# Antibody design review: the interface with phosphocarrier protein

The target is a phosphocarrier protein from Bacillales, and the binder is an antibody Fv. The site spans two helical segments of the target, their adjoining loops and neighbouring strands. All structures and binding effects described here come from computational prediction, and none has been measured.

Target sequence: MMELTSPCKIPQKIDLTKVLRFVETADQFNSYIVIETNDTTINAKSVLGMCMLASGFINGPALLRTYGADADLALEQLKKLFAEGFGVDSEADQGH

Starting design: VH: QITLKESGPTLVKPTQTLTLTCTFSGFSLDDVLFFISWIRQPPGKALEWLASISKSDIKLYNPSLKSRLTVTKDTSKNQVVLTMTNMDPVDTATYYCARVLEQTISYWGQGTLVTVSS VL: DIQMTQSPSSLSTSVGDRVTITCRASQDIFDELAWYQQKPGKAPKLLIYDATNLQSGVASRFSGSGSGTDFTFTISSLQPEDVATYFCQQSVTRPYTFGQGTKLEIK

Residues are numbered sequentially along each chain, without an antibody numbering scheme. Binder residues are marked heavy or light, and all others belong to the target.

In the starting model, heavy CDR1 and CDR2 face the target helix bearing Leu20, Val23, Glu24, Asp27 and Gln28. Heavy CDR3 meets Lys45, Ser46 and Val47, while the light chain covers the loop around Asn30 and the strand residues Tyr32 and Asn43. Each step mutates the reference, meaning the best design so far, and is compared with it.

## Heavy CDR2 and light CDR3

Step 1 changes heavy isoleucine 58 to arginine and light valine 92 to alanine, and it ranks about level with the reference. Heavy Ile58 rests against Glu24 and Gln28, whereas the arginine lies along Asp27 and Gln28 and hydrogen-bonds to the Asp27 backbone. The small alanine only grazes Tyr32, against which the valine sits. Elsewhere, heavy Glu102 reaches Leu48 and light Thr93 reaches Ser31. Gains and losses may cancel, and neither mutation is kept.

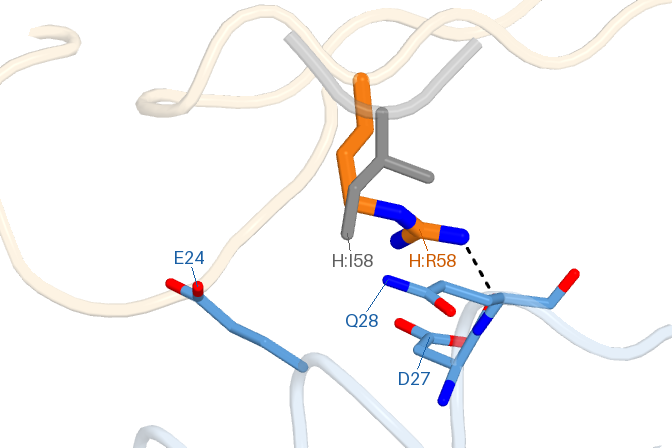
Heavy isoleucine 58 to arginine beside Glu24, Asp27 and Gln28, with the old side chain gray, the new one orange and target residues blue. Dashes in these pictures mark polar contacts in a single prediction; the discussion ignores those that don't recur across predictions.

Step 2, light tyrosine 96 to tryptophan, leaves predicted binding essentially unchanged. The tyrosine just brushes Lys45, and the tryptophan has no stable target partner. Nearby, the light chain gains hydrogen bonding to Asn30, while light Arg94 loses its links to Asp27's charge and Phe29's backbone, and heavy Gln103 loses its bond to Lys45. The position appears peripheral, and the tyrosine stays.

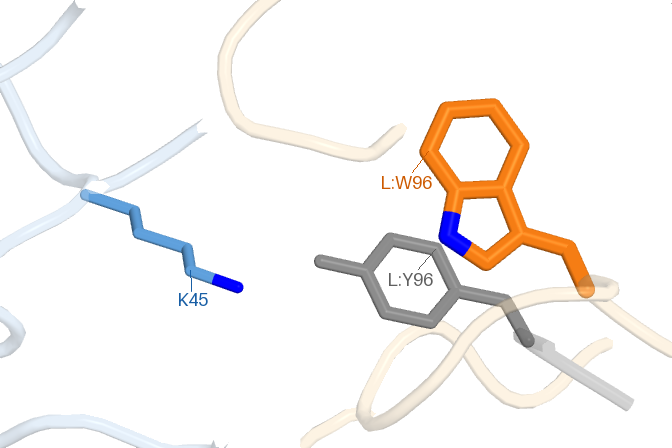
Light tyrosine 96 to tryptophan, shown with target Lys45.

Step 3 pairs heavy isoleucine 58 to phenylalanine with light valine 92 to leucine, and it ranks lower. The phenylalanine retains contact with Gln28 but gives up Glu24, while the leucine meets Tyr32 as the valine does. The added bulk finds no new partners, although either mutation could be responsible for the drop.

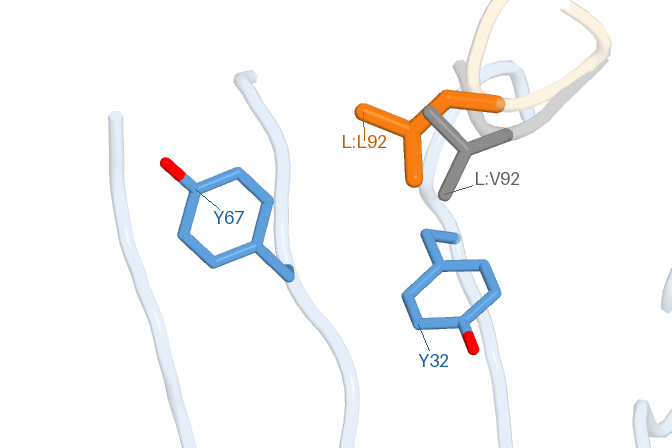
Light valine 92 to leucine beside target Tyr32 and Tyr67.

In step 4, light valine 92 to tryptophan and light arginine 94 to asparagine are together predicted to impair binding severely. The variant cannot be placed reliably on the target, so its contacts are unknown. In the reference, light Arg94 forms a salt bridge with Asp27, hydrogen-bonds to the backbone of Asp27 and Phe29, and lies against Asn30. Asparagine lacks that reach and charge, and tryptophan may crowd Tyr32, but the effects cannot be separated.

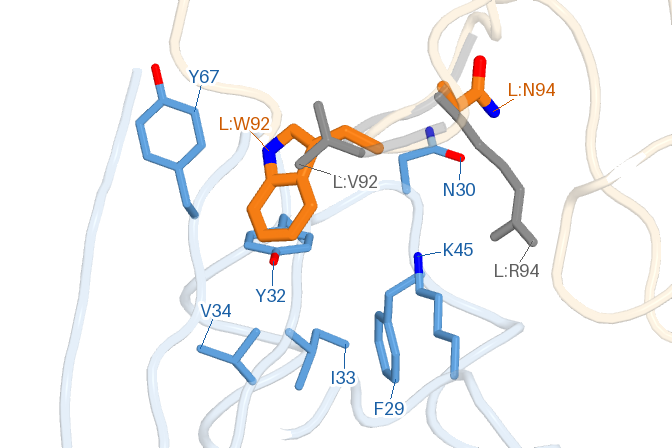
Light arginine 94 to asparagine and valine 92 to tryptophan, overlaid on the reference pose near target Phe29, Asn30, Tyr32 and Lys45.

## Heavy CDR3 and the light chain around target Tyr32

Step 5, heavy glutamine 103 to tryptophan, scores far below the reference. The glutamine lies against Lys45 and hydrogen-bonds to its backbone. No dependable arrangement emerges for the variant, but a plausible reading is that a broad, rigid ring cannot stand in for a slender amide here.

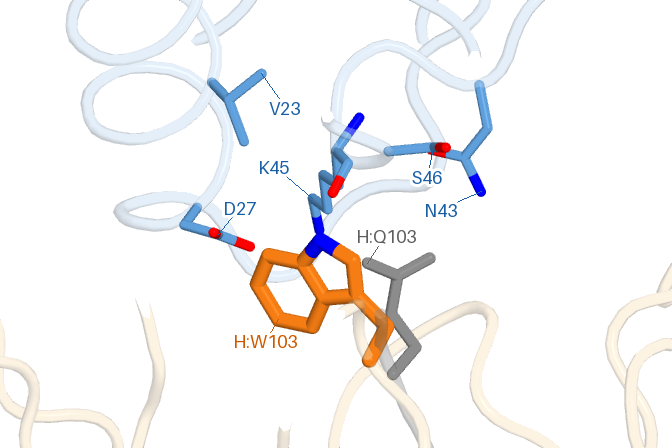
Heavy glutamine 103 to tryptophan, superimposed on the reference pose near target Asp27, Asn43, Lys45 and Ser46.

Step 6 combines heavy glutamine 103 to aspartate with light phenylalanine 30 to arginine and is expected to hurt greatly. The position of the bound variant is uncertain. Aspartate could in principle attract Lys45, but it is shorter than glutamine and cannot donate a hydrogen bond to a backbone carbonyl. The arginine also replaces a ring that rests on Tyr32, so either loss may matter.

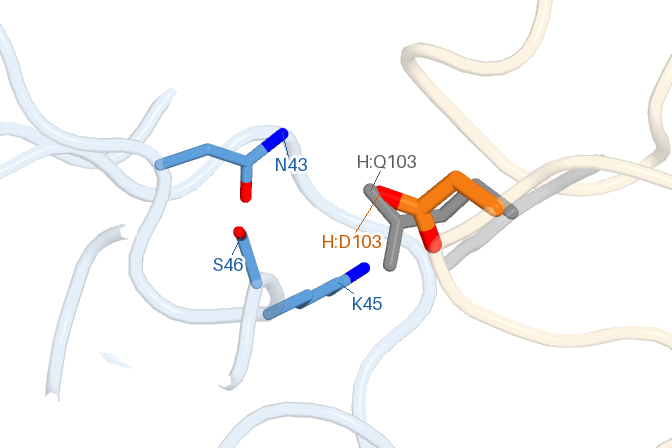
Heavy glutamine 103 to aspartate, placed on the reference pose with target Asn43, Lys45 and Ser46.

With step 7, light glutamate 32 to tyrosine, the design ranks much lower. The glutamate sits against target Tyr32 and hydrogen-bonds to Asn43. The variant has no trustworthy docking geometry, so it is only an inference that the larger, neutral ring fits this polar spot poorly.

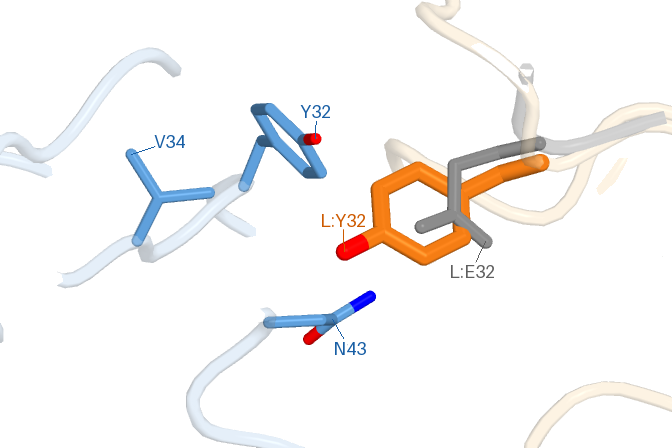
Light glutamate 32 to tyrosine, overlaid on the reference pose beside target Tyr32, Val34 and Asn43.

Step 8, heavy glutamate 102 to tyrosine, is expected to reduce affinity sharply. The glutamate hydrogen-bonds to Ser46 and to the backbone of Val47, at the start of a helical segment. Exposed backbone NH groups in such places suit a carboxylate, and tyrosine probably cannot reproduce the interaction. The variant's own contacts are unresolved.

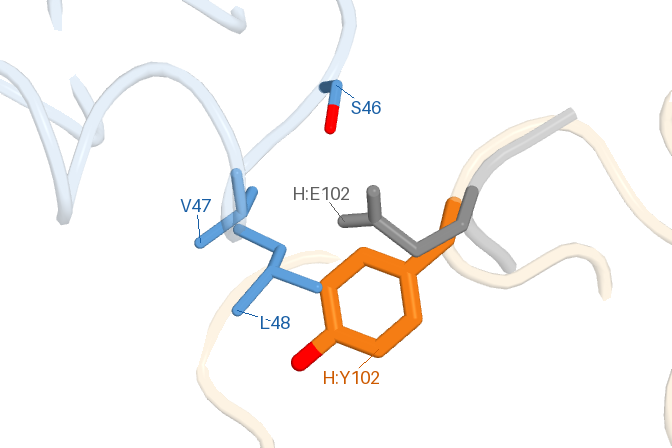
Heavy glutamate 102 to tyrosine with target Ser46, Val47 and Leu48.

Step 9 changes light phenylalanine 30 to tyrosine and light valine 92 to leucine, and it scores below the reference. Both new residues still touch Tyr32, the tyrosine adds a hydrogen bond to Arg65, and the leucine extends to Tyr67. Light Thr93 meets Ser31, but heavy Gln103 loses its bond to the Lys45 backbone. These contacts do not clearly explain the decline. Light Leu92 is shared with step 3, which casts suspicion on it without isolating it.

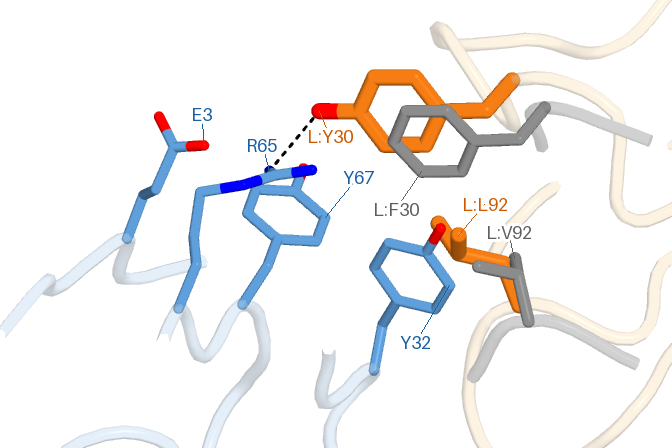
Light valine 92 to leucine and phenylalanine 30 to tyrosine among target Glu3, Tyr32, Arg65 and Tyr67.

## Heavy CDR1, the CDR3 loops and their neighbours

Step 10, heavy leucine 33 to glutamine, is predicted to impair binding greatly. The leucine covers Leu20 and Val23, a hydrophobic patch on the target helix. The model finds no convincing placement for the variant. Because glutamine is of similar size, its polarity is the likelier problem.

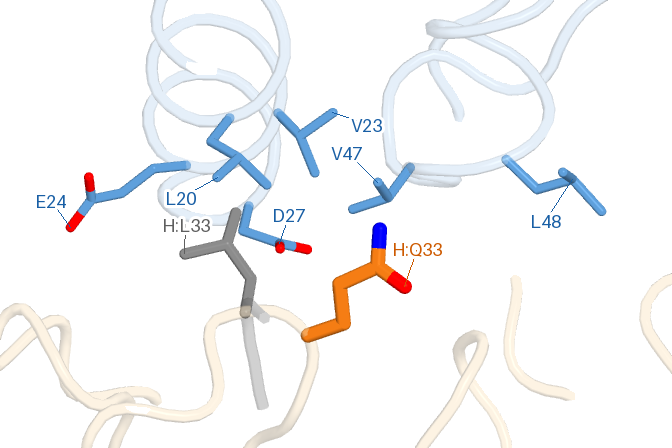
Heavy leucine 33 to glutamine, superimposed on the reference pose near target Leu20, Val23, Glu24 and Leu48.

Step 11 joins heavy valine 32 to isoleucine with heavy glutamate 102 to phenylalanine, and it ranks far lower. The complex is too uncertain for its contacts to be read. Heavy Val32 has no persistent target contact in the reference, whereas the phenylalanine removes the carboxylate that engages Ser46 and Val47. Step 8 suggests that this removal matters more, although the isoleucine is not tested alone.

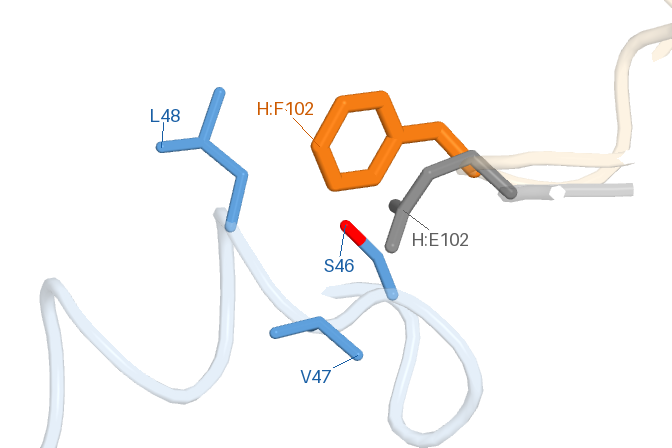
Heavy glutamate 102 to phenylalanine beside target Ser46, Val47 and Leu48.

In step 12, light glutamate 32 to methionine and light valine 92 to tyrosine score far below the reference, which is still the starting design. Both original residues touch target Tyr32, and the variant settles into no reliable binding mode. Methionine is unlikely to preserve the hydrogen bond to Asn43, and tyrosine may be too large for the valine's space. Either or both could account for the result.

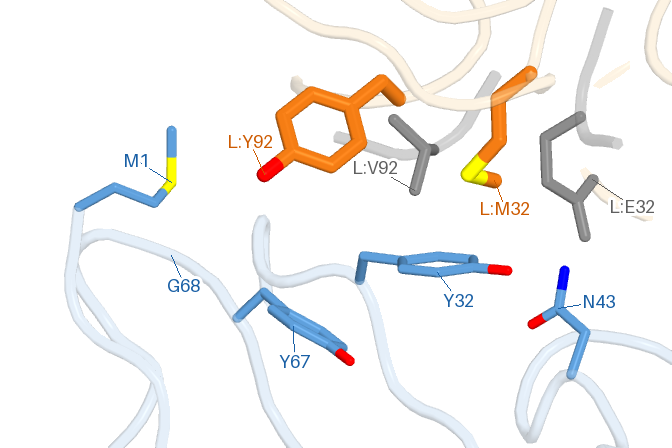
Light valine 92 to tyrosine and glutamate 32 to methionine near target Tyr32, Asn43 and Tyr67.

Step 13, heavy glutamate 102 to aspartate, is predicted to improve binding. The aspartate keeps the hydrogen bonds to Ser46 and the Val47 backbone, bonds to the Leu48 backbone as well, and nestles against Val47. Heavy Leu101 also comes into contact with Val47. The shorter carboxylate seems to cap the helical segment more snugly. That apparently outweighs the loss of the salt bridge from light Arg94 to Asp27, and of packing by heavy Ile58 on Gln28 and heavy Gln103 on Lys45. This variant becomes the reference.

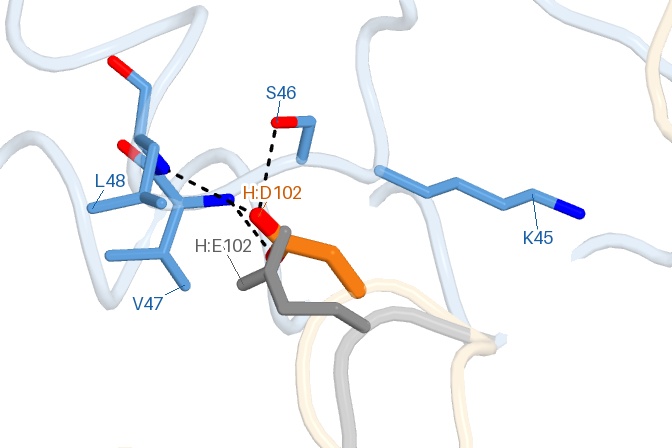
Heavy glutamate 102 to aspartate with target Lys45, Ser46, Val47 and Leu48.

Step 14 changes heavy phenylalanine 35 to lysine and heavy isoleucine 58 to arginine, and it scores about the same as the new reference. The lysine exchanges ring contact with Asp27 for a salt bridge. Where the isoleucine simply touches Glu24, the arginine forms salt bridges with Glu24 and Asp27, bonds to the Glu24 backbone and meets Gln28. Heavy Val32 gains Leu20, but heavy Leu33 leaves Val23 and Glu24, and heavy Leu101 leaves Val47. Lost packing may offset the charge pairing, and neither mutation is carried forward.

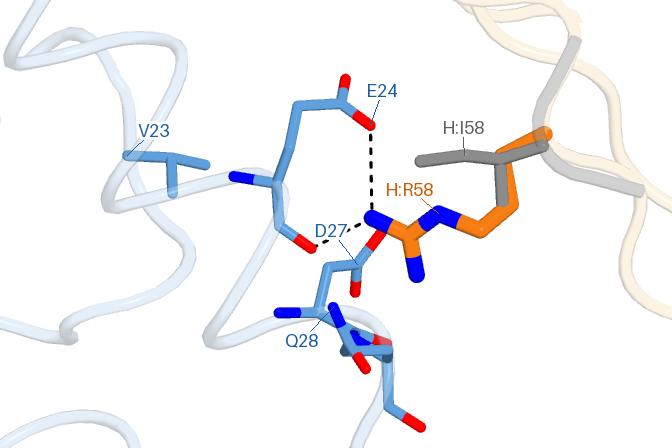
Heavy isoleucine 58 to arginine alongside target Val23, Glu24, Asp27 and Gln28.

Step 15 combines heavy phenylalanine 35 to tyrosine with light threonine 93 to isoleucine, and it ranks higher. The tyrosine preserves the ring's contact with Asp27 and adds a hydrogen bond to it. The isoleucine lies against Asn30 and Ser31, where the threonine only skims Asn30. Both are plausible contributors, and their shares are unknown. They join heavy Asp102 in the reference.

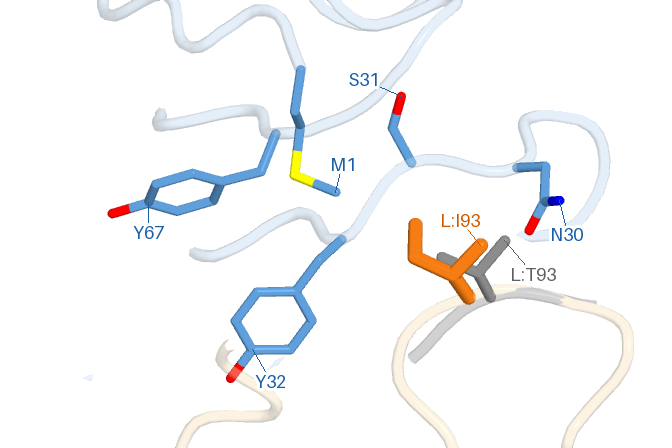
Light threonine 93 to isoleucine near target Asn30, Ser31 and Tyr32.

Step 16, heavy tyrosine 35 to arginine, is expected to hurt. A salt bridge with Asp27 replaces the tyrosine's hydrogen bond and packing. As in step 14, heavy Leu33 loses Val23 and Glu24, and heavy Leu101 loses Val47. New heavy-chain contacts with Leu20, Leu48 and Glu24 apparently do not compensate. A long cation here may disturb the surrounding fit that a ring supports, and the tyrosine stays.

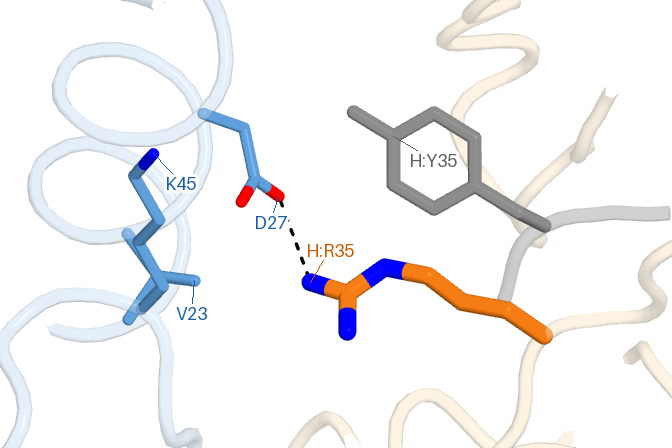
Heavy tyrosine 35 to arginine with target Val23, Asp27 and Lys45.

Step 17 pairs heavy aspartate 102 to methionine with light tyrosine 96 to tryptophan and is expected to reduce affinity greatly. The methionine touches Ser46 and Leu48 but makes none of the aspartate's hydrogen bonds. Heavy Leu101 parts from Val47, and hydrogen bonds from heavy Gln103 to Lys45 and from light Glu32 to target Tyr32 disappear. Neither ring at light position 96 holds a target contact. Since that mutation alone is neutral in step 2, the methionine is the probable cause.

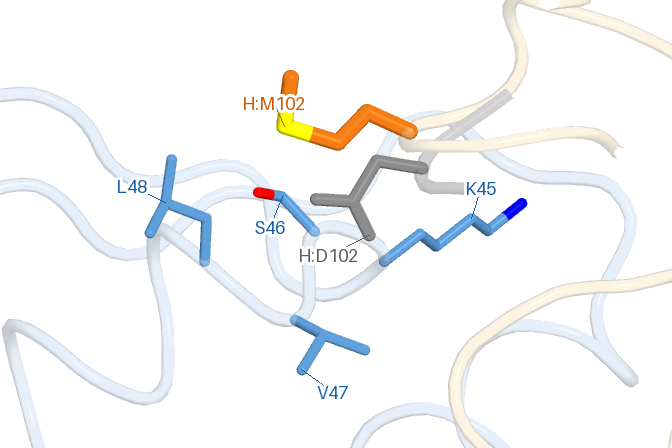
Heavy aspartate 102 to methionine beside target Lys45, Ser46, Val47 and Leu48.

## The interface as a whole

The best design is the one from step 15, which ranks far higher than the start and has a confidently modelled interface. It carries heavy glutamate 102 to aspartate, heavy phenylalanine 35 to tyrosine and light threonine 93 to isoleucine.

Final design: VH: QITLKESGPTLVKPTQTLTLTCTFSGFSLDDVLFYISWIRQPPGKALEWLASISKSDIKLYNPSLKSRLTVTKDTSKNQVVLTMTNMDPVDTATYYCARVLDQTISYWGQGTLVTVSS VL: DIQMTQSPSSLSTSVGDRVTITCRASQDIFDELAWYQQKPGKAPKLLIYDATNLQSGVASRFSGSGSGTDFTFTISSLQPEDVATYFCQQSVIRPYTFGQGTKLEIK

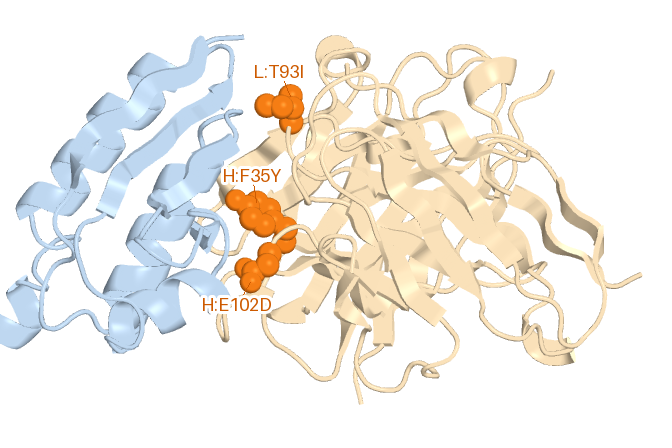
The whole final complex, with the target pale blue, the binder pale orange and side chains that differ from the start as orange spheres.

The predictions most clearly favor a short carboxylate at heavy position 102, facing Ser46 and the backbone of Val47 and Leu48. Aspartate ranks above glutamate, and every variant with an aromatic or hydrophobic residue there falls far behind. Along the other helix, they favor a hydrophobic leucine at heavy 33 against Val23 and a ring at heavy 35 against Asp27. Tyrosine at heavy 35 and isoleucine at light 93, beside Asn30 and Ser31, are supported as a pair.

The models also favor keeping glutamine at heavy 103 for the Lys45 backbone and glutamate at light 32 for Tyr32 and Asn43. On the weaker evidence of paired mutations, they support light Arg94 at the Asp27 to Asn30 stretch, with light Phe30 and a small residue at light 92 against Tyr32. Arginine at heavy 58 and tryptophan at light 96 appear tolerated, without benefit.

The changes to avoid are large rings in place of the hydrogen-bonding residues at heavy 102, heavy 103 and light 32, a polar residue at heavy 33, and probably extra bulk at light 92. Added salt bridges to Glu24 and Asp27 bring no predicted gain in the variants tried. The predictions favor closely fitted hydrogen bonds that leave the neighbouring hydrophobic packing intact.